The binder covered a surface made mostly of β-strands on a trehalase-like N-terminal domain-containing protein from Bacteroidales. This surface offered backbone groups for strand pairing, a broad spread of aromatic and aliphatic side chains, and several basic residues. Every structure and outcome described here was predicted by a model, and none was measured experimentally.

The target sequence was: MDNLDYGVVGNCKTAALISKEGSIDWLCFPVFDSPSVFSKLLDNDKGGSFSFIVSDGYRITQNYFKETNILGTRFASDEGVFEVLDFMPRYKTREDEYYIPSEIYRYVRLIEGKPRFRINYTPVMCII

The starting minibinder, 63 residues long, was: QSKNFQLFISKDGKSALLKIPNLGYISANYDIRLSDEEEEVEEEEMDEESKKAVESVLKLVNQ

The binder's second strand hydrogen-bonded to the backbone of target I104, R106 and V108, and its third strand to that of target F117, I119 and Y121. Its helix lay across target Y91, Y105, Y107, F87 and I70. Each variant was made from the parent sequence, meaning the best design up to that point, and judged against it.

L18→E/L23→M was predicted to be a wash. In the second strand, L18 had rested against target F50, F52, R106 and I119 and bonded to the R106 backbone, while loop residue L23 had touched target F29 and V37. Neither replacement kept a steady contact. Binder N29 and Y30 gained packing on target N120 and I119, but the contacts did not really explain why the losses cost so little.

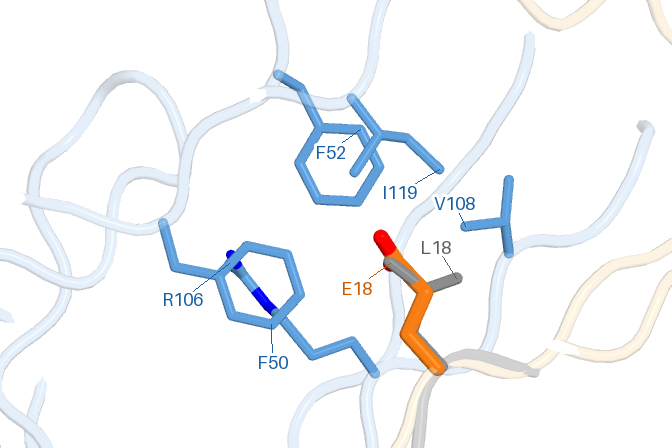
L18→E beside target F50, F52, R106, V108 and I119, with the old side chain gray, the new one orange and target residues blue. Dashes in these pictures mark polar contacts in a single prediction; some don't hold up in repeat predictions, and the text doesn't count them.

The model suggested that L18→F/E37→L lowered affinity. No reliable pose emerged. A phenyl ring may have crowded the space by target F50 and I119, and leucine could not keep the salt bridge from loop residue E37 to target K114, so either mutation could have been responsible.

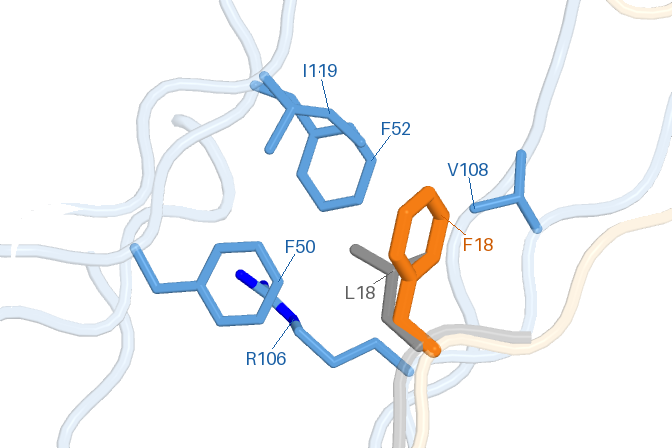
L18→F among target F50, F52, R106, V108 and I119.

I32→F left the binder's predicted hold looser than that of the parent sequence. This third-strand isoleucine had bonded to the backbone of target F117 and nestled against F117 and I119. With phenylalanine the binder could not be placed confidently, which suggested that the site needed a compact shape as well as hydrophobicity.

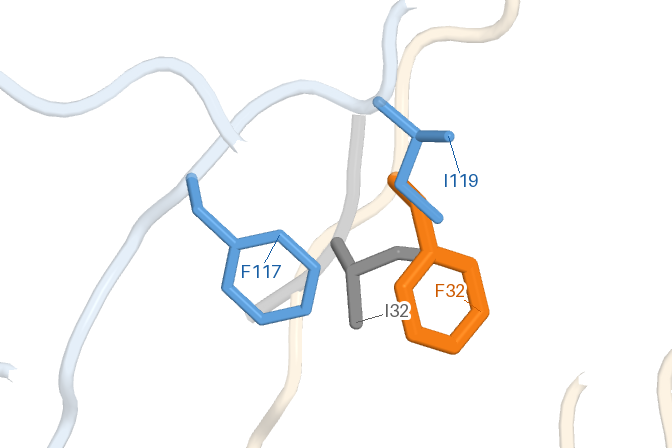
I32→F next to target F117 and I119.

L17→M had essentially no effect on computed binding. Methionine lay against target Y105 and Y107 as leucine had, so the two rings apparently accepted either medium-sized nonpolar side chain from the second strand.

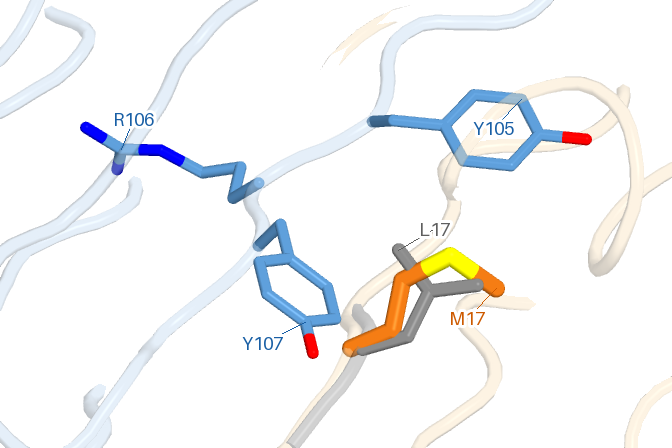
L17→M with target Y105, R106 and Y107.

For N29→S, the predicted verdict was neutral. Serine kept the third strand's hydrogen bond to target N120 but gave up the packing on target R118, which therefore seemed dispensable.

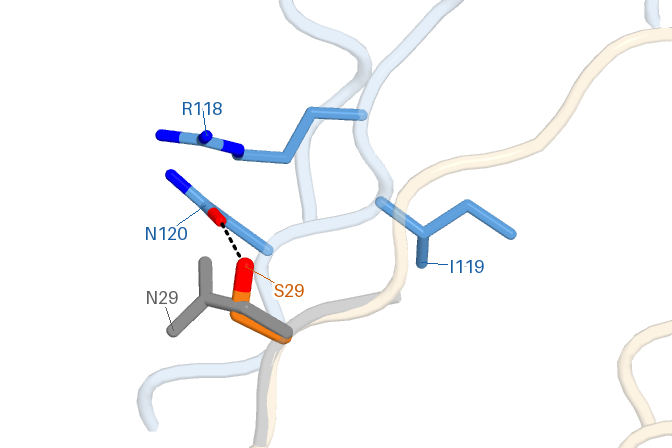
N29→S alongside target R118, I119 and N120.

Given F5→Y/L18→T/I20→D/V54→I, the model expected diminished binding. Binder F5, L18 and I20 had all gathered around target F50, while V54 in the helix had met target Y105 and Y107. Adding two hydroxyls and a carboxylate to the nonpolar cluster was a plausible cause, but with four mutations and an uncertain pose, none could be singled out.

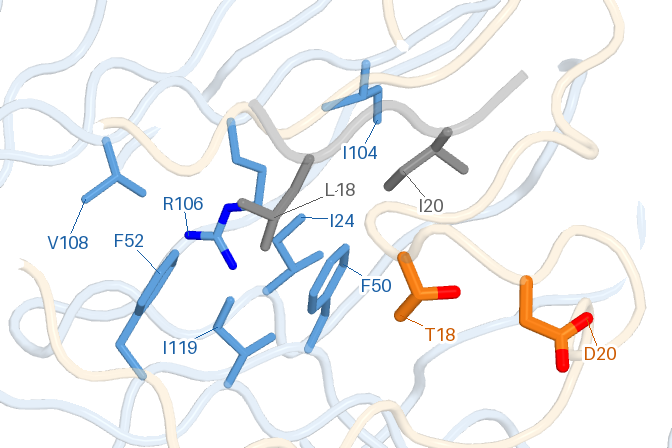
L18→T and I20→D laid onto the earlier pose, near target F50, F52, I104, R106 and I119.

L18→A was likely an improvement, by the model's estimate, and it became the parent sequence. Alanine retained the backbone bond to target R106 while shedding leucine's side-chain contacts. Along the third strand, binder N29 gained packing on target N120, D31 a salt bridge to target R116, and R33 a contact with target K114. Less bulk may have let the neighboring strand settle better.

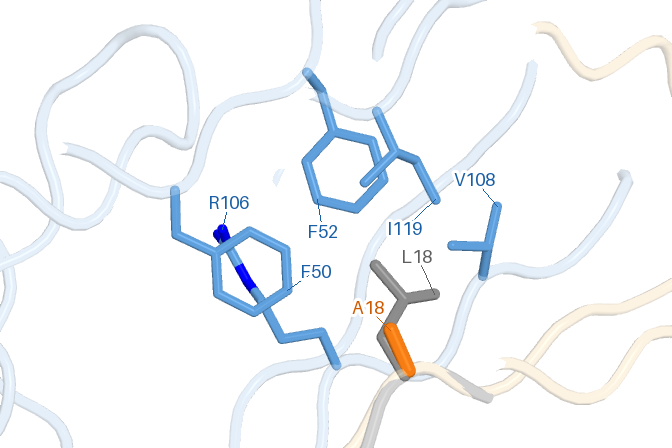
L18→A facing target F50, F52, R106, V108 and I119.

The model suggested that N4→Y/L17→I/A18→V/E49→D left affinity about where it was. Binder I17 and D49 kept their predecessors' partners, V18 reached target F50, and Y4 lost the contact N4 had made with target Y121. A salt bridge formed between binder K19 and target E103 as the one from D31 to target R116 disappeared. Gains and losses may have cancelled, and the mutations were not kept.

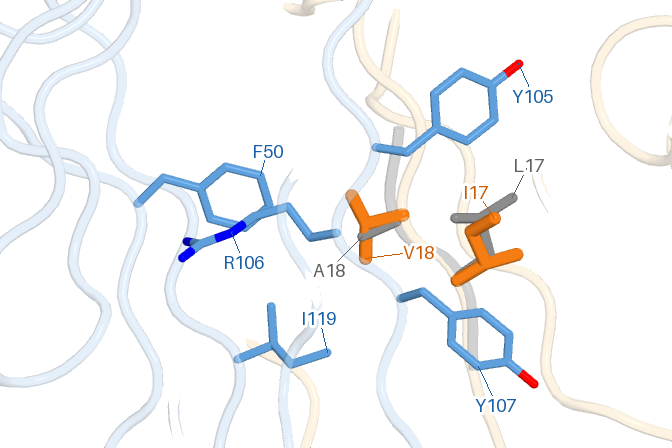
A18→V and L17→I with target F50, Y105, R106, Y107 and I119.

G24→D tightened the predicted hold and was carried forward. The loop glycine had made a backbone hydrogen bond to target Y121, whereas aspartate only grazed that residue. However, binder I20 now packed against target F38 and Y121, and A28 against Y121, although the recently gained contacts with target R116 and K114 were lost. The benefit was probably indirect, through a shift in the loop.

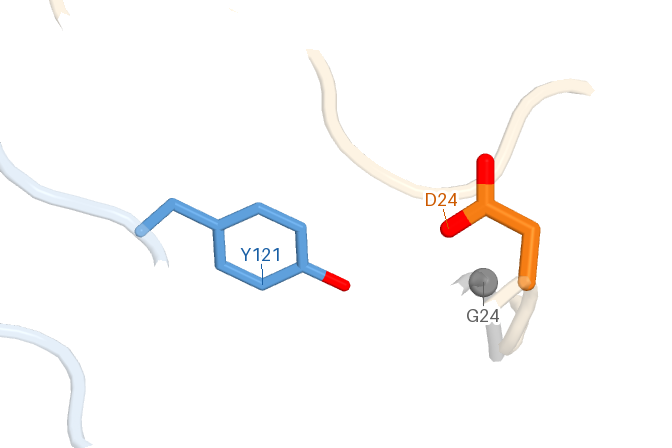
G24→D near target Y121.

A16→G/A53→S was computed to be unfavorable. Glycine preserved the backbone bond to target V108, but it generally makes a strand less stable. In the helix, A53 had sat against target Y91 and Y105, and the more polar serine only brushed those rings and nearby F87 and P89. Either change could have contributed.

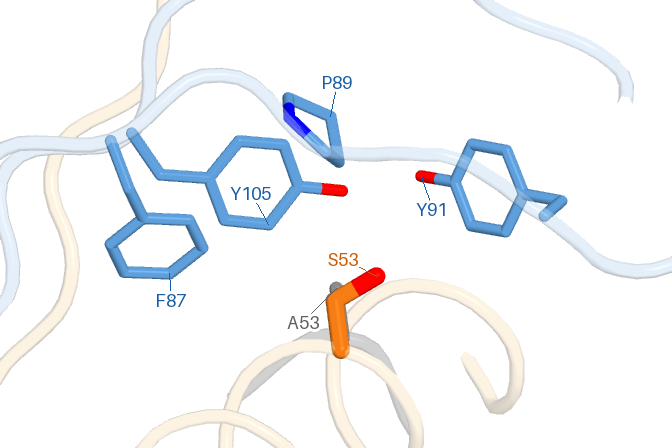
A53→S amid target F87, P89, Y91 and Y105.

For A18→V alone, the predicted verdict was unfavorable. Valine again reached target F50 and kept the backbone bond to target R106, but binder I20 lost its packing on target Y121. Bulk here may have cost a more useful contact two residues along. The earlier neutral result with valine had come from a different parent sequence and included three other mutations.

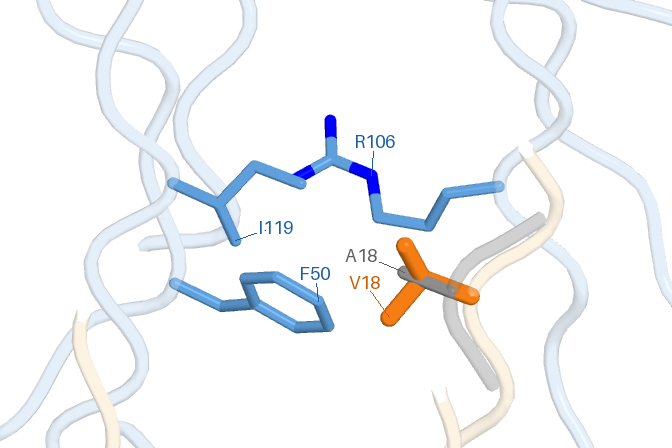
A18→V beside target F50, R106 and I119.

Given L23→P/A28→H, the model expected improved binding, and both mutations joined the parent sequence. The partners were unchanged: P23 touched target F29 and V37, and H28 kept both the backbone bond and the packing with target Y121. Proline may have stiffened the loop, or histidine offered the tyrosine more surface, but the contacts alone did not account for the gain.

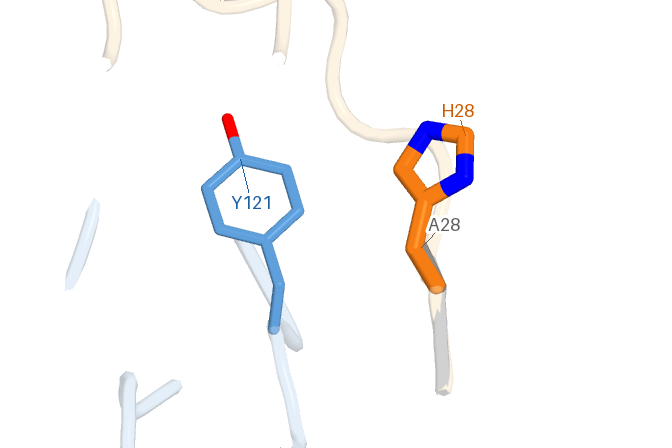
A28→H next to target Y121.

L17→W/D31→Y/A53→L/V57→Y was predicted to be a major setback. The model found no convincing placement for the binder. Three mutations enlarged side chains already in contact with the target surface of Y105, Y107, Y91, F87 and I70, which suggested overfilling. The fourth removed the charge through which D31 had paired with target R118.

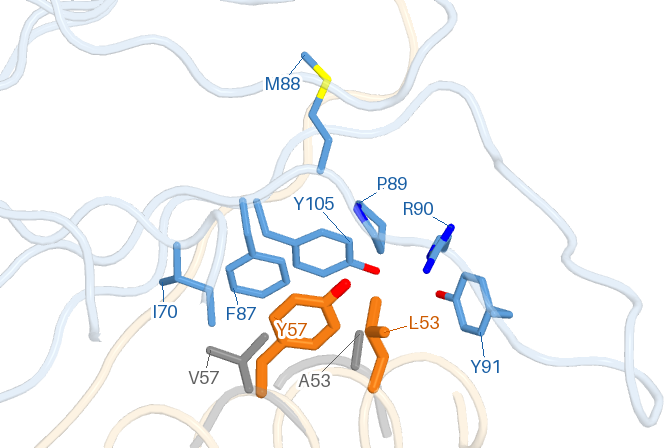
A53→L and V57→Y with target I70, F87, P89, Y91 and Y105.

The model suggested that A18→Q/K19→M left affinity far lower. The backbone bond from position 18 to target R106 vanished, as did the hydrogen bond and packing between K19 and target Y105. Binder K14 also let go of target L110, and F5 of target F50. The second strand appeared to have lost its pairing, and new contacts with target T122 and I119 did not compensate.

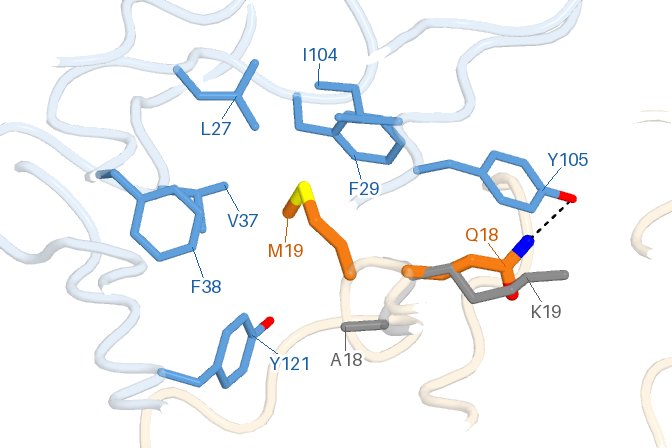
A18→Q and K19→M with target L27, F29, V37, F38, I104, Y105 and Y121.

N29→D/I32→D left the modelled hold far looser. Neither aspartate engaged the target steadily, so the links to target N120, F117 and I119 were lost, and binder P23 and Y25 lost contacts too. Placing carboxylates on both sides of binder D31, one of them at a hydrophobic site, probably disfavored pairing of the third strand.

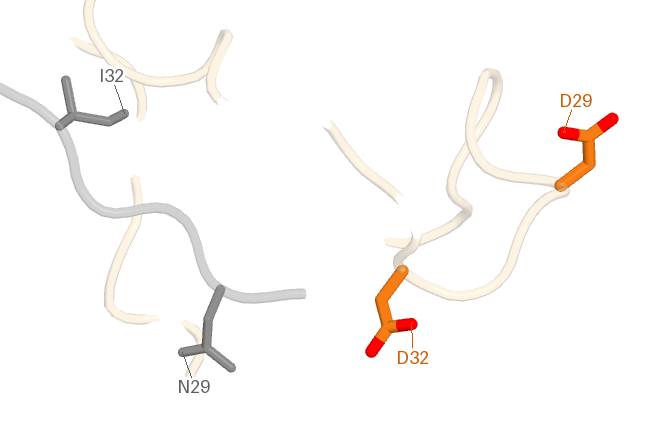
N29→D and I32→D, with the old binder laid onto the new pose and no target residue near enough to draw.

P21→K/A53→V was computed to be favorable, and both were retained. Loop residue P21 had scarcely reached the target, whereas lysine packed against target E103 and formed a salt bridge with it. Valine extended alanine's contacts with target Y91 and Y105 to F87 and P89, as though filling a shallow nonpolar hollow. The two contributions could not be separated.

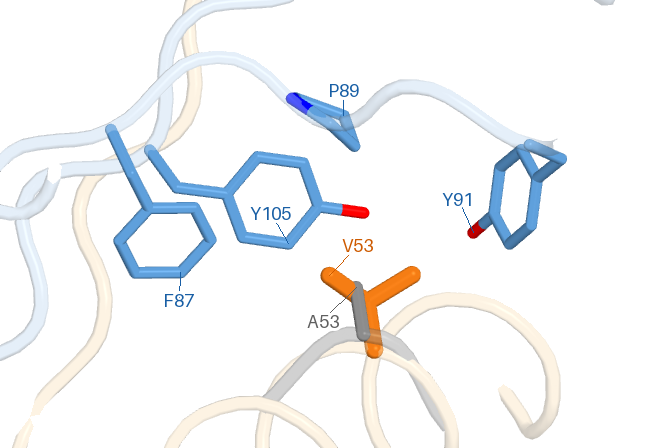
A53→V among target F87, P89, Y91 and Y105.

For K19→T/I20→L/S27→P/N62→D, the predicted verdict was favorable, and all four were kept. Threonine, a good strand former, stayed against target Y105. L20 kept the backbone bond to target I104 and the contact with target Y121, but traded packing on F38, F50 and I104 for F29. P27 settled onto target P123, which serine had hardly touched, and D62 turned a hydrogen bond with target R109 into a salt bridge. Binder D24 also engaged target Y121, while K21 lost its salt bridge. No single mutation could be credited.

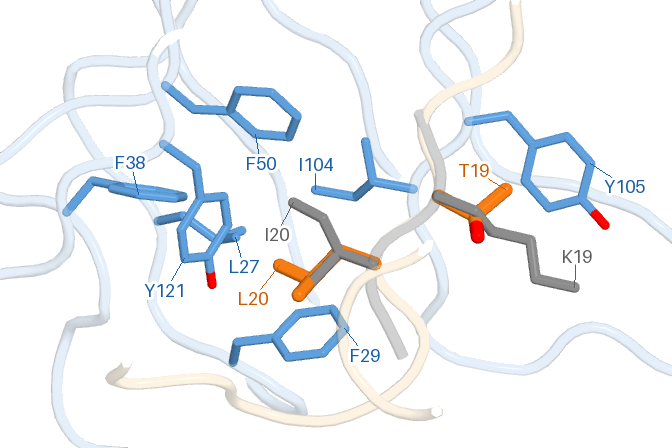
I20→L and K19→T with target F29, F38, F50, I104, Y105 and Y121.

That variant was the best overall, with a confidently modelled interface and predicted binding far better than at the start. It carried L18→A/K19→T/I20→L/P21→K/L23→P/G24→D/S27→P/A28→H/A53→V/N62→D.

Its sequence was: QSKNFQLFISKDGKSALATLKNPDYIPHNYDIRLSDEEEEVEEEEMDEESKKVVESVLKLVDQ

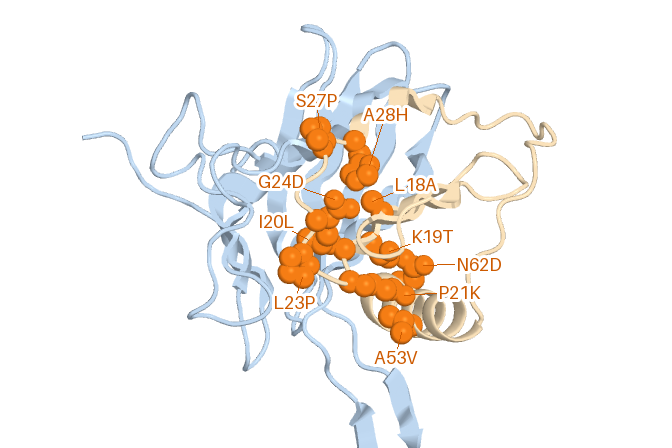
The final complex, with the target pale blue, the binder pale orange and side chains that differ from the start as orange spheres.

The predictions favored a binder that preserved both runs of backbone pairing: positions 14, 16, 18 and 20 with target L110, V108, R106 and I104, and positions 28, 30, 32 and 34 with target Y121, I119, F117 and P115. Single mutations gave the clearest preferences, namely alanine over leucine or valine at binder position 18, aspartate over glycine at 24, and isoleucine over phenylalanine at 32. Position 17 accepted medium-sized nonpolar side chains, and 29 either asparagine or serine for its hydrogen bond.

With less certainty, since the mutations came in groups, the predictions favored an aliphatic residue at binder position 20, prolines at 23 and 27, histidine at 28 and valine at 53. The best design also set lysine beside target E103, and acidic residues at 31, 37 and 62 opposite target R118, K114 and R109. Variants that put aspartate at hydrophobic positions 20 or 32, or much larger side chains at 17, 53 and 57, were disfavored. Overall, the model seemed to prefer side chains that fitted the target's aromatic surface without disturbing the paired strands.